The nanobody covered a surface of its target, an Actinomycetes winged helix-turn-helix transcriptional regulator, that was built from helices, a short stretch of strand and adjoining loops. Aromatic and aliphatic side chains lay there among charged ones. All structures and outcomes here were computed, not measured in a laboratory.

Target: MALPRTYESQNCSIARSLEVVGDRWTLLVIRSAFEGVRRFDDFQDVLGVARNVLTDRLNRLCDEGIMRRVPYQVRPERHEYRLTRKGVELWPAMMTLLMWGDRHYAPEGAPGDRRPSGL

Starting nanobody: EVQLQASGGGLVQAGGSLRLSCAASGRTSRIAITAWFRQAPGKEREFVTAISLRGGRTSYTDSVKGRFTISRDNAKNTVYLEMNSLKPEDTAVYYCATTWANIELNDLLEGTIDYWGQGTQVTVSS

Backbone model:
């Protein structure tokens, strides 16, 4: 690939944010968490993404402190994924992106009185 | 968009009661949580209580627990705040607020609020 995988040459906070949330599927995992999805299989069902990709995204979000694992079962061990305070702080950005996408790209096309899929 | 009309404030003696209303109009089907915040003179706006409209879970800040009750009437798109045993320290402008984010009520932050009402004054005299 001709482009670097990181934005190290860019000195701005948008670039730094994209290092964390800019991979494919990551924002949709976060959106699903805001919709109340918590368990791995439920994320997979909602997103239709390959298990290895979902694992990578959830691990990265936990490593960055955006999400955390919360055990709910011991045998076998199972976890929920929940947003942290740092993760919840992403909501204004998610909402702005959602509203911009609804205005310009939604199949029904009208601003204001739209019911976006998933929210 | 969502519009919120808060009402029911007023002047009341300590120990008295008031009922606040937050009527929502517009795109109300998206509302996941409705909350009340308050701002006393010279202080930062603070969380008071919230109700999750799906599931009906509630949360209260410690200083109002047992005295305030949040409830909803989905047919009227209205959330109520019953305030009993009022104290002078409850004096504030009370704001209703909503978010589309379906998050844990204990994680509700001002930054997650999508729409704010204009507020209604509550004054509790000694």
């Amino acid at each position: 690939m001709a482009l670097p995988r990181t934005y190290e040459s860019q000195n701005c906070s948008i670039a730094r944010s994209l290092e964390v949330v800019g991979d494919r599927w990551t924002l949709l995992v976060i959106r699903s968490a805001f919709e109340g999805v918590r368990r791995f299989d439920d994320f997979q069902d909602v997103l239709g993404v390959a298990r290895n990709v979902l694992t990578d995204r959830l691990n990265r979000l936990c490593d960055e402190g955006i999400m955390r694992r919360v055990p709910y079962q011991v045998r076998p061990e199972r976890h929920e994924y929940r947003l942290t305070r740092k993760g919840v702080e992403l909501w204004p950005a998610m909402m702005t992106l959602l509203m911009w996408g609804d205005r310009h790209y939604a199949p029904e096309g009208a601003p204001g009185d739209r019911r976006p899929s998933g929210l | 968009e969502v519009q919120l009309q808060a009402s029911g404030g007023g002047l009341v003696q300590a120990g008295g009661s008031l009922r606040l209303s937050c009527a929502a109009s517009g795109r109300t089907s998206r509302i996941a949580i409705t909350a009340w915040f308050r701002q006393a003179p010279g202080k930062e706006r603070e969380f008071v209580t919230a109700i999750s409209l799906r599931g009906g879970r509630t949360s209260y800040t410690d200083s109002v627990k047992g005295r305030f009750t949040i409830s909803r009437d989905n047919a009227k798109n209205t959330v109520y705040l019953e305030m009993n045993s009022l104290k002078p320290e409850d004096t504030a402008v009370y704001y209703c607020a909503t978010t589309w984010a379906n998050i844990e009520l204990n994680d509700l932050l001002e930054g997650t609020i999508d729409y704010w009402g204009q507020g209604t004054q509550v004054t509790v005299s000694s």

Residues are numbered sequentially along each chain, without an antibody numbering scheme. Every mutation was in the nanobody, and each variant was built on and compared with the incumbent, the best design up to that point. The starting design met the target through CDR3 and CDR1.

## Variant 1

The predicted effect of A101E+D114Q on binding was strongly detrimental. In CDR3, A101 had rested against target W91, while D114 had hydrogen-bonded to it and touched target M95. The variant could not be placed reliably, perhaps because a charged glutamate suited this hydrophobic patch poorly.

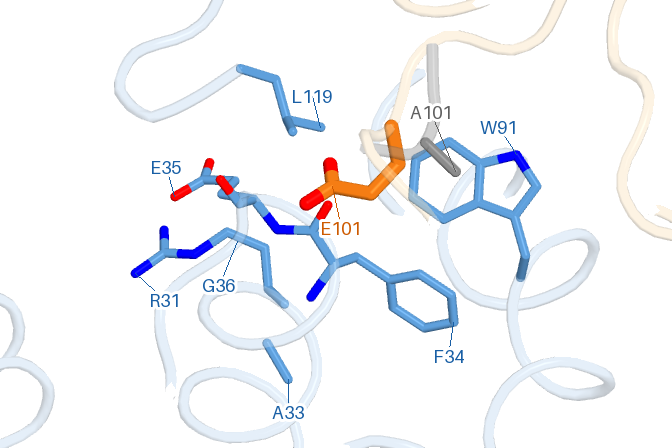
A101E laid onto the earlier pose near target F34 and W91, with the old side chain gray, the new one orange and target residues blue. Each close-up shows one of several predicted models, with close polar atoms joined by dashes; only those that persist from model to model count as bonds in the text.

## Variant 2

Relative to the incumbent, A101M+D107S was predicted to bind far worse, and no dependable pose emerged. D107, also in CDR3, had only grazed target L83 and V88. Methionine added no charge at binder position 101, so its bulk beside target W91 was a plausible cause.

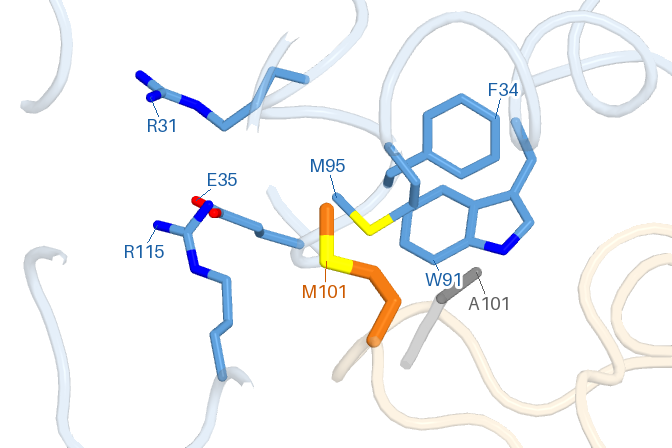
A101M with target F34, W91 and M95.

## Variant 3

Variant A101V+N106T showed a large loss in predicted affinity and could not be docked with confidence. N106 in CDR3 had made no lasting contact, which suggested that even valine was too large to replace the alanine against target W91.

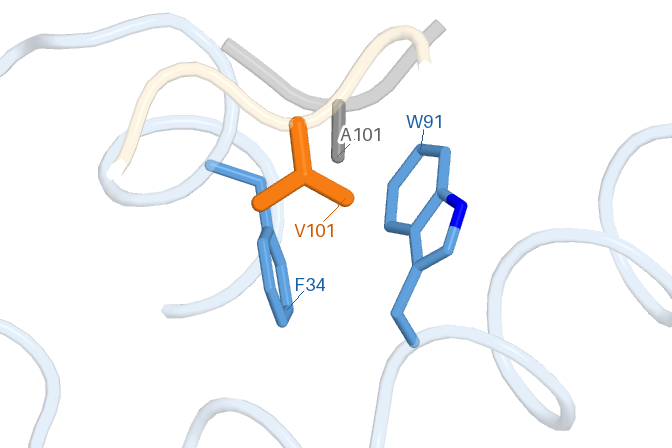
A101V with target F34 and W91.

## Variant 4

The modelled effect of N102F+D107E was severely unfavorable, leaving the pose uncertain. N102 in CDR3 had lain against target E35 and hydrogen-bonded to the backbone of target F34 and E35. An aromatic ring may have disrupted this polar fit, although glutamate also lengthened the acidic side chain near target L83 and V88.

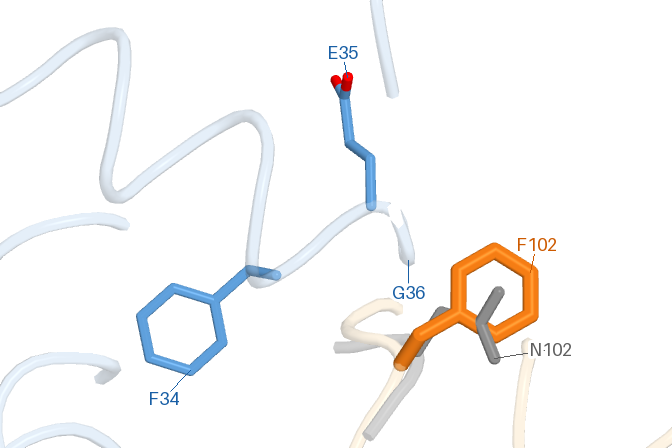
N102F laid onto the earlier pose beside target F34, E35 and G36.

## Variant 5

Compared with the incumbent, T99V+D114M was expected to bind far worse, and its placement was unresolved. T99 in CDR3 had only brushed target W91. Methionine could not reproduce the hydrogen bond from D114 to that tryptophan, but the two mutations' effects were inseparable.

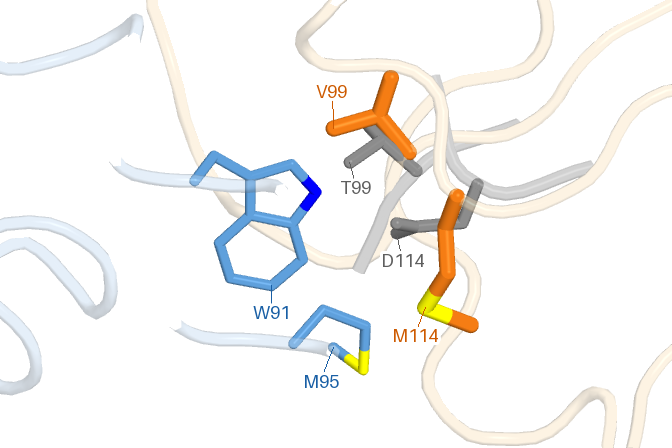
D114M and T99V with target W91 and M95.

## Variant 6

Variant R27T+R30F lost heavily in predicted affinity, with no trustworthy pose. In CDR1, R27 had hydrogen-bonded to the backbone of target G112, while R30 had formed a salt bridge with target D102 and a hydrogen bond to the backbone of target R114. Removing both long, positive side chains probably released this anchor.

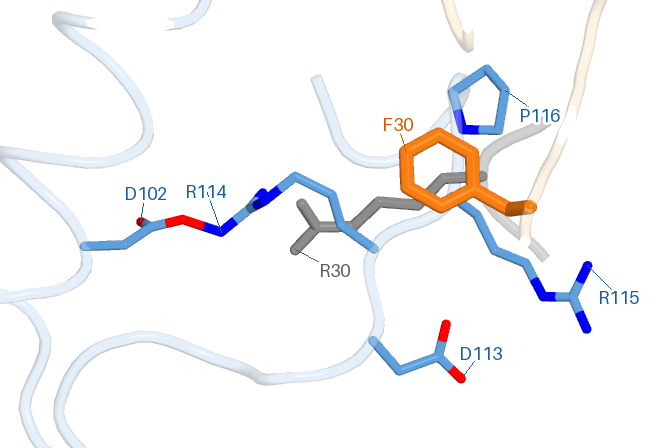
R30F with target D102, D113, R114 and P116.

## Variant 7

The computed effect of A101F+Y115W was strongly detrimental, and no reliable complex formed. Y115 in CDR3 had had no persistent contact, so crowding by phenylalanine against target W91 seemed the likelier explanation.

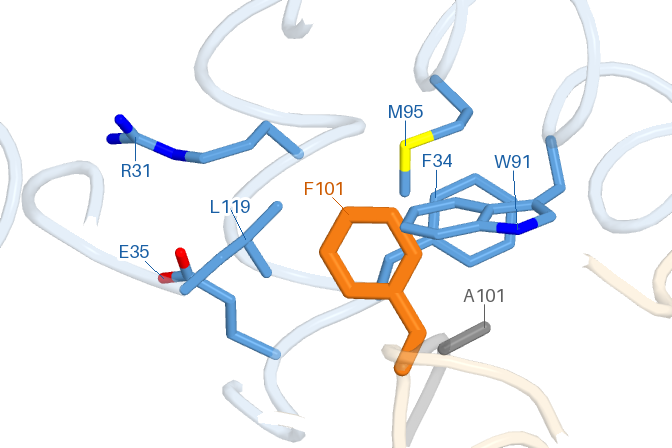
A101F laid onto the earlier pose near target F34, W91 and M95.

## Variant 8

Relative to the incumbent, S29Q+D107I was predicted to bind better. Neither residue at CDR1 position 29 held a contact. Where aspartate had skimmed the surface, I107 settled against target L83, R85 and V88, plausibly a better match for their nonpolar carbons. Binder R30 lost its contact with target P116, but both mutations were carried forward.

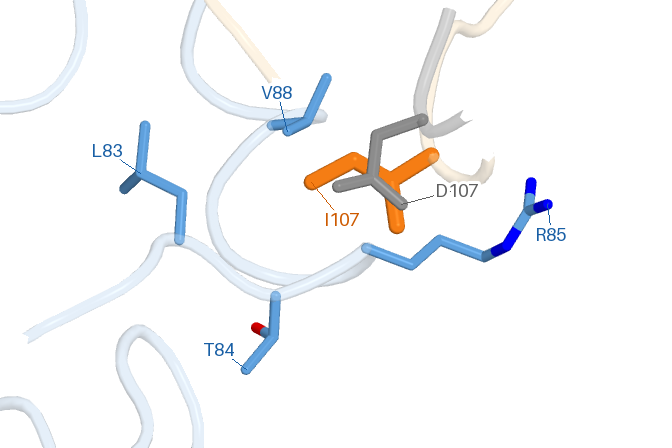
D107I with target L83, R85 and V88.

## Variant 9

Variant N102D+N106V showed a large loss in predicted affinity. D102 in the binder kept the main-chain hydrogen bond with target F34 but no longer rested on target E35, whose negative charge may have repelled it. V106 lost the faint contact that N106 had by then made with target R85.

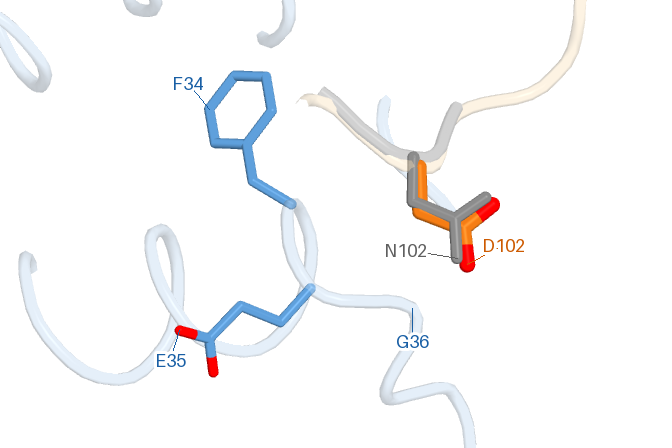
N102D with target F34, E35 and G36.

## Variant 10

The predicted effect of G55D+Y115K was favorable, and the pair entered the incumbent. Neither position, in CDR2 and CDR3 respectively, touched the target consistently before or after, so the contacts did not explain the gain.

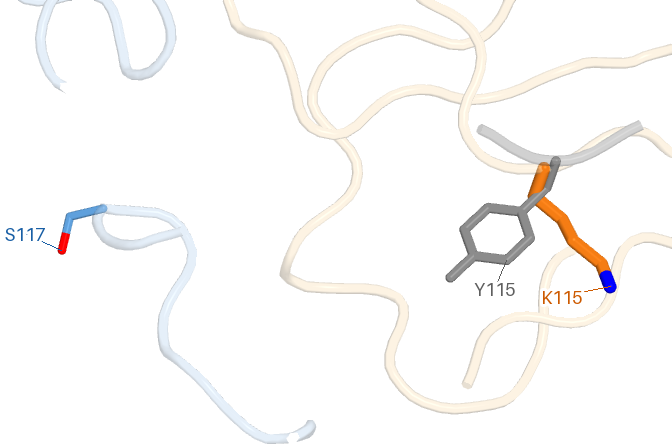
Y115K with target S117.

## Variant 11

Against the incumbent, A101V+I107E was expected to bind far worse and had no credible pose. Valine again enlarged the alanine, now lying against target F34 and W91, while glutamate put a charge where I107 had met target L83 and V88. Either could have been responsible.

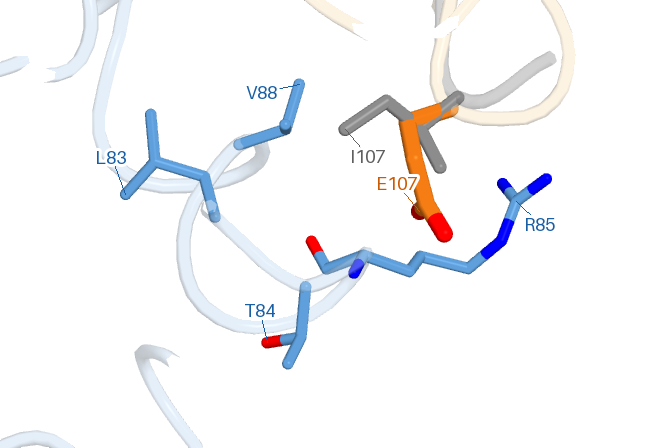
I107E with target L83, R85 and V88.

## Variant 12

Variant T99S+D114E gave a loss in predicted affinity. E114 kept the hydrogen bond to target W91, while S99 lost a marginal contact with it. Binder T112 lost its backbone hydrogen bond to target W91 and its contact with target V88, and binder I107 left target L83. These conservative mutations apparently unsettled neighboring parts of CDR3.

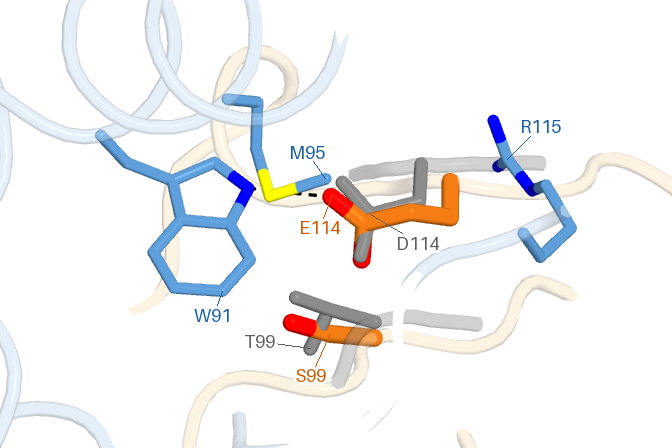
D114E and T99S with target W91 and M95.

## Variant 13

The modelled effect of G111L+D114N was favorable, and both mutations were retained. In CDR3, G111 had scarcely reached target W91 and P92, whereas leucine lay against target R85 and V88. N114 gave up the hydrogen bond to target W91, which was thus not indispensable.

The pose shifted. Binder N102 gained a main-chain hydrogen bond with target G36, binder E104 moved its salt bridge from target R68 to R38, and binder L108 met target R85, while binder I107 left target L83 and V88. The added nonpolar contact may have favored this arrangement.

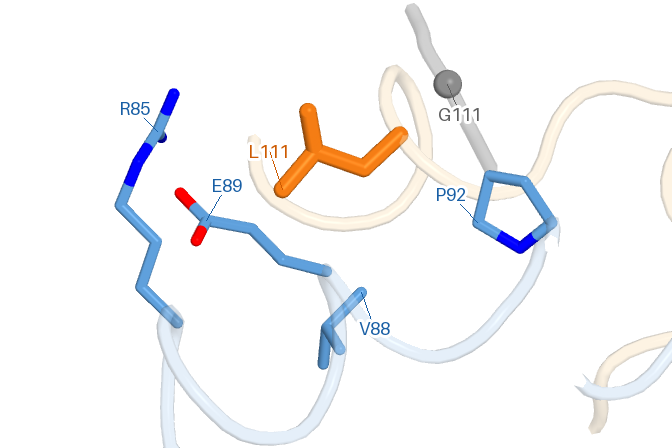
G111L with target R85, V88, E89 and P92.

## Variant 14

Relative to the incumbent, Q29S+L111G was predicted to bind worse. Serine lost the glutamine's light contacts with target D113 and P116, and glycine gave up target R85 and V88. The pose shifted again: binder E104 returned from target R38 to R68, and binder N102 lost hydrogen bonds to target E35 and G36. This supported a role for the leucine without isolating it.

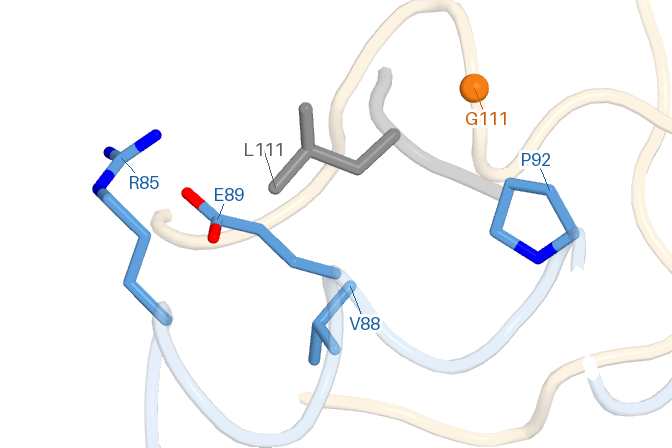
L111G with target R85, V88, E89 and P92.

## Variant 15

Variant R30Q+A101P suffered a large loss in predicted affinity and could not be positioned confidently. Neutral glutamine could not replace the salt bridges from R30 to target D102 and D113, and proline may have distorted CDR3 where alanine had met target W91.

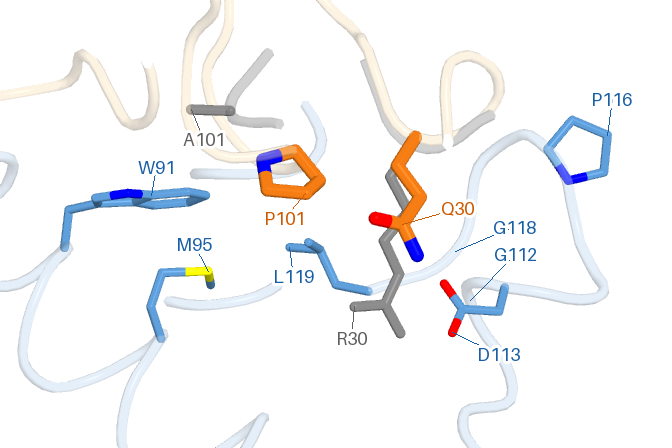
A101P and R30Q laid onto the earlier pose, with target W91, M95, G112 and D113.

## Variant 16

The computed effect of R27M+L108Q was detrimental. Q108 still lay against target R85, as leucine had, but M27 lost the arginine's salt bridge with target D113 and found no replacement. The missing charge was the more evident explanation.

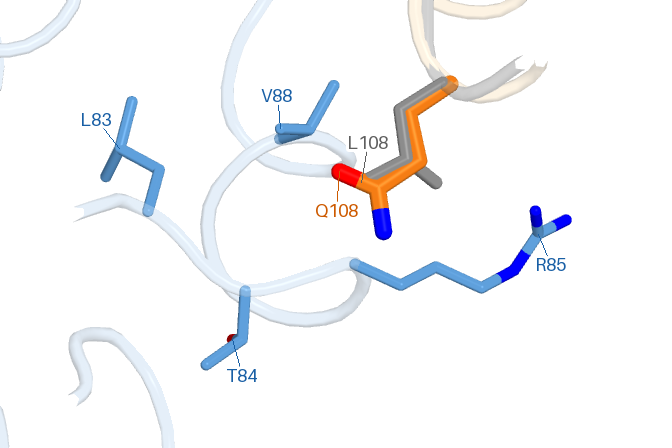
L108Q with target L83, R85 and V88.

## Variant 17

Compared with the incumbent, W100Y+I103W was expected to bind far worse. In CDR3, W100 had spanned target W91, M95 and L119, while tyrosine reached only W91. W103 kept the isoleucine's contacts with target F34 and V88 and added L83, but binder N102 lost hydrogen bonds to target E35 and R38. New contacts elsewhere, including binder R30 with target L98, apparently did not compensate.

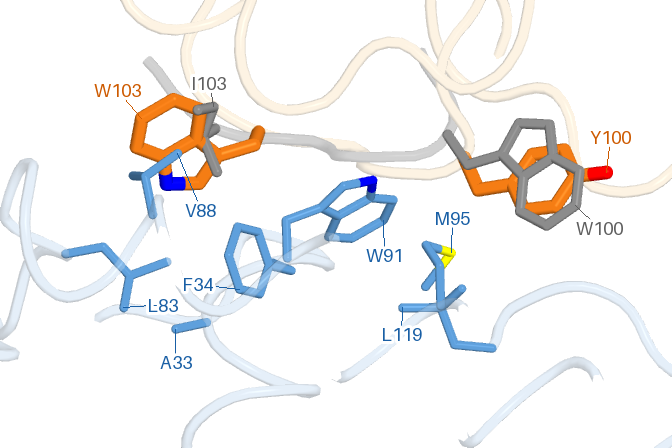
I103W and W100Y with target F34, V88, W91, M95 and L119.

## Variant 18

Variant R54S+I103A showed a large loss in predicted affinity. In CDR2, S54 lost the arginine's contact with target S117. A103 only grazed target F34 and R38, where isoleucine had pressed against F34 and V88, and binder N102 lost hydrogen bonds to target E35 and G36. Both replacements at binder position 103 thus coincided with a loosening of its neighbor.

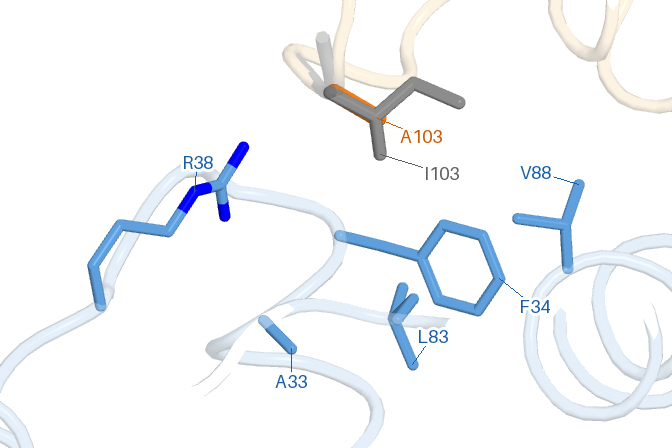
I103A with target F34, R38 and V88.

## The resulting design

The best design was variant 13, carrying S29Q+G55D+D107I+G111L+D114N+Y115K. It was predicted to bind far better than the starting nanobody, and its interface was modelled with confidence.

Final nanobody: EVQLQASGGGLVQAGGSLRLSCAASGRTQRIAITAWFRQAPGKEREFVTAISLRDGRTSYTDSVKGRFTISRDNAKNTVYLEMNSLKPEDTAVYYCATTWANIELNILLELTINKWGQGTQVTVSS

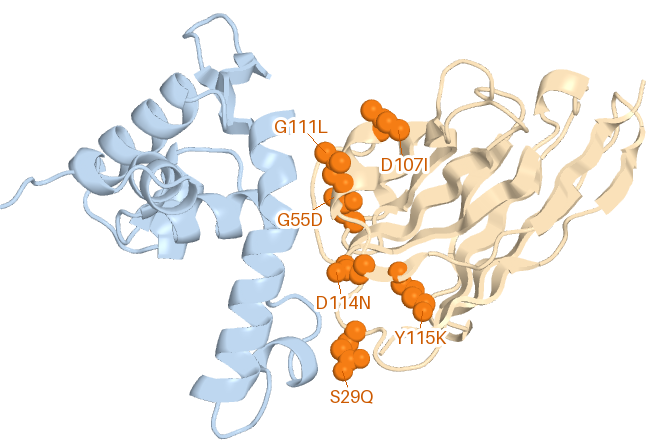
The final complex, with the target pale blue, the binder pale orange and side chains that differ from the start as orange spheres.

## What the predictions favored

Because mutations came in pairs, these preferences remained inferences. At the center, the predictions favored binder W100 across target W91, M95 and L119, a small A101 beside it, and a mid-sized aliphatic I103 against target F34 and V88. Binder N102 supplied a neutral polar residue along target residues 34 to 38, and the backbone of binder T112 hydrogen-bonded to target W91. Leucines at binder positions 108 and 111 covered target R85, the latter also reaching V88. Around this core, charges were complementary: binder R27 and R30 faced target D113, R30 also reached target D102, and binder E104 paired with target R38 and R82.

The predictions disfavored anything larger than alanine at binder position 101, an acidic or aromatic residue at 102, a smaller ring at 100, a much larger or smaller side chain at 103, glutamate at 107, and removal of the CDR1 arginines.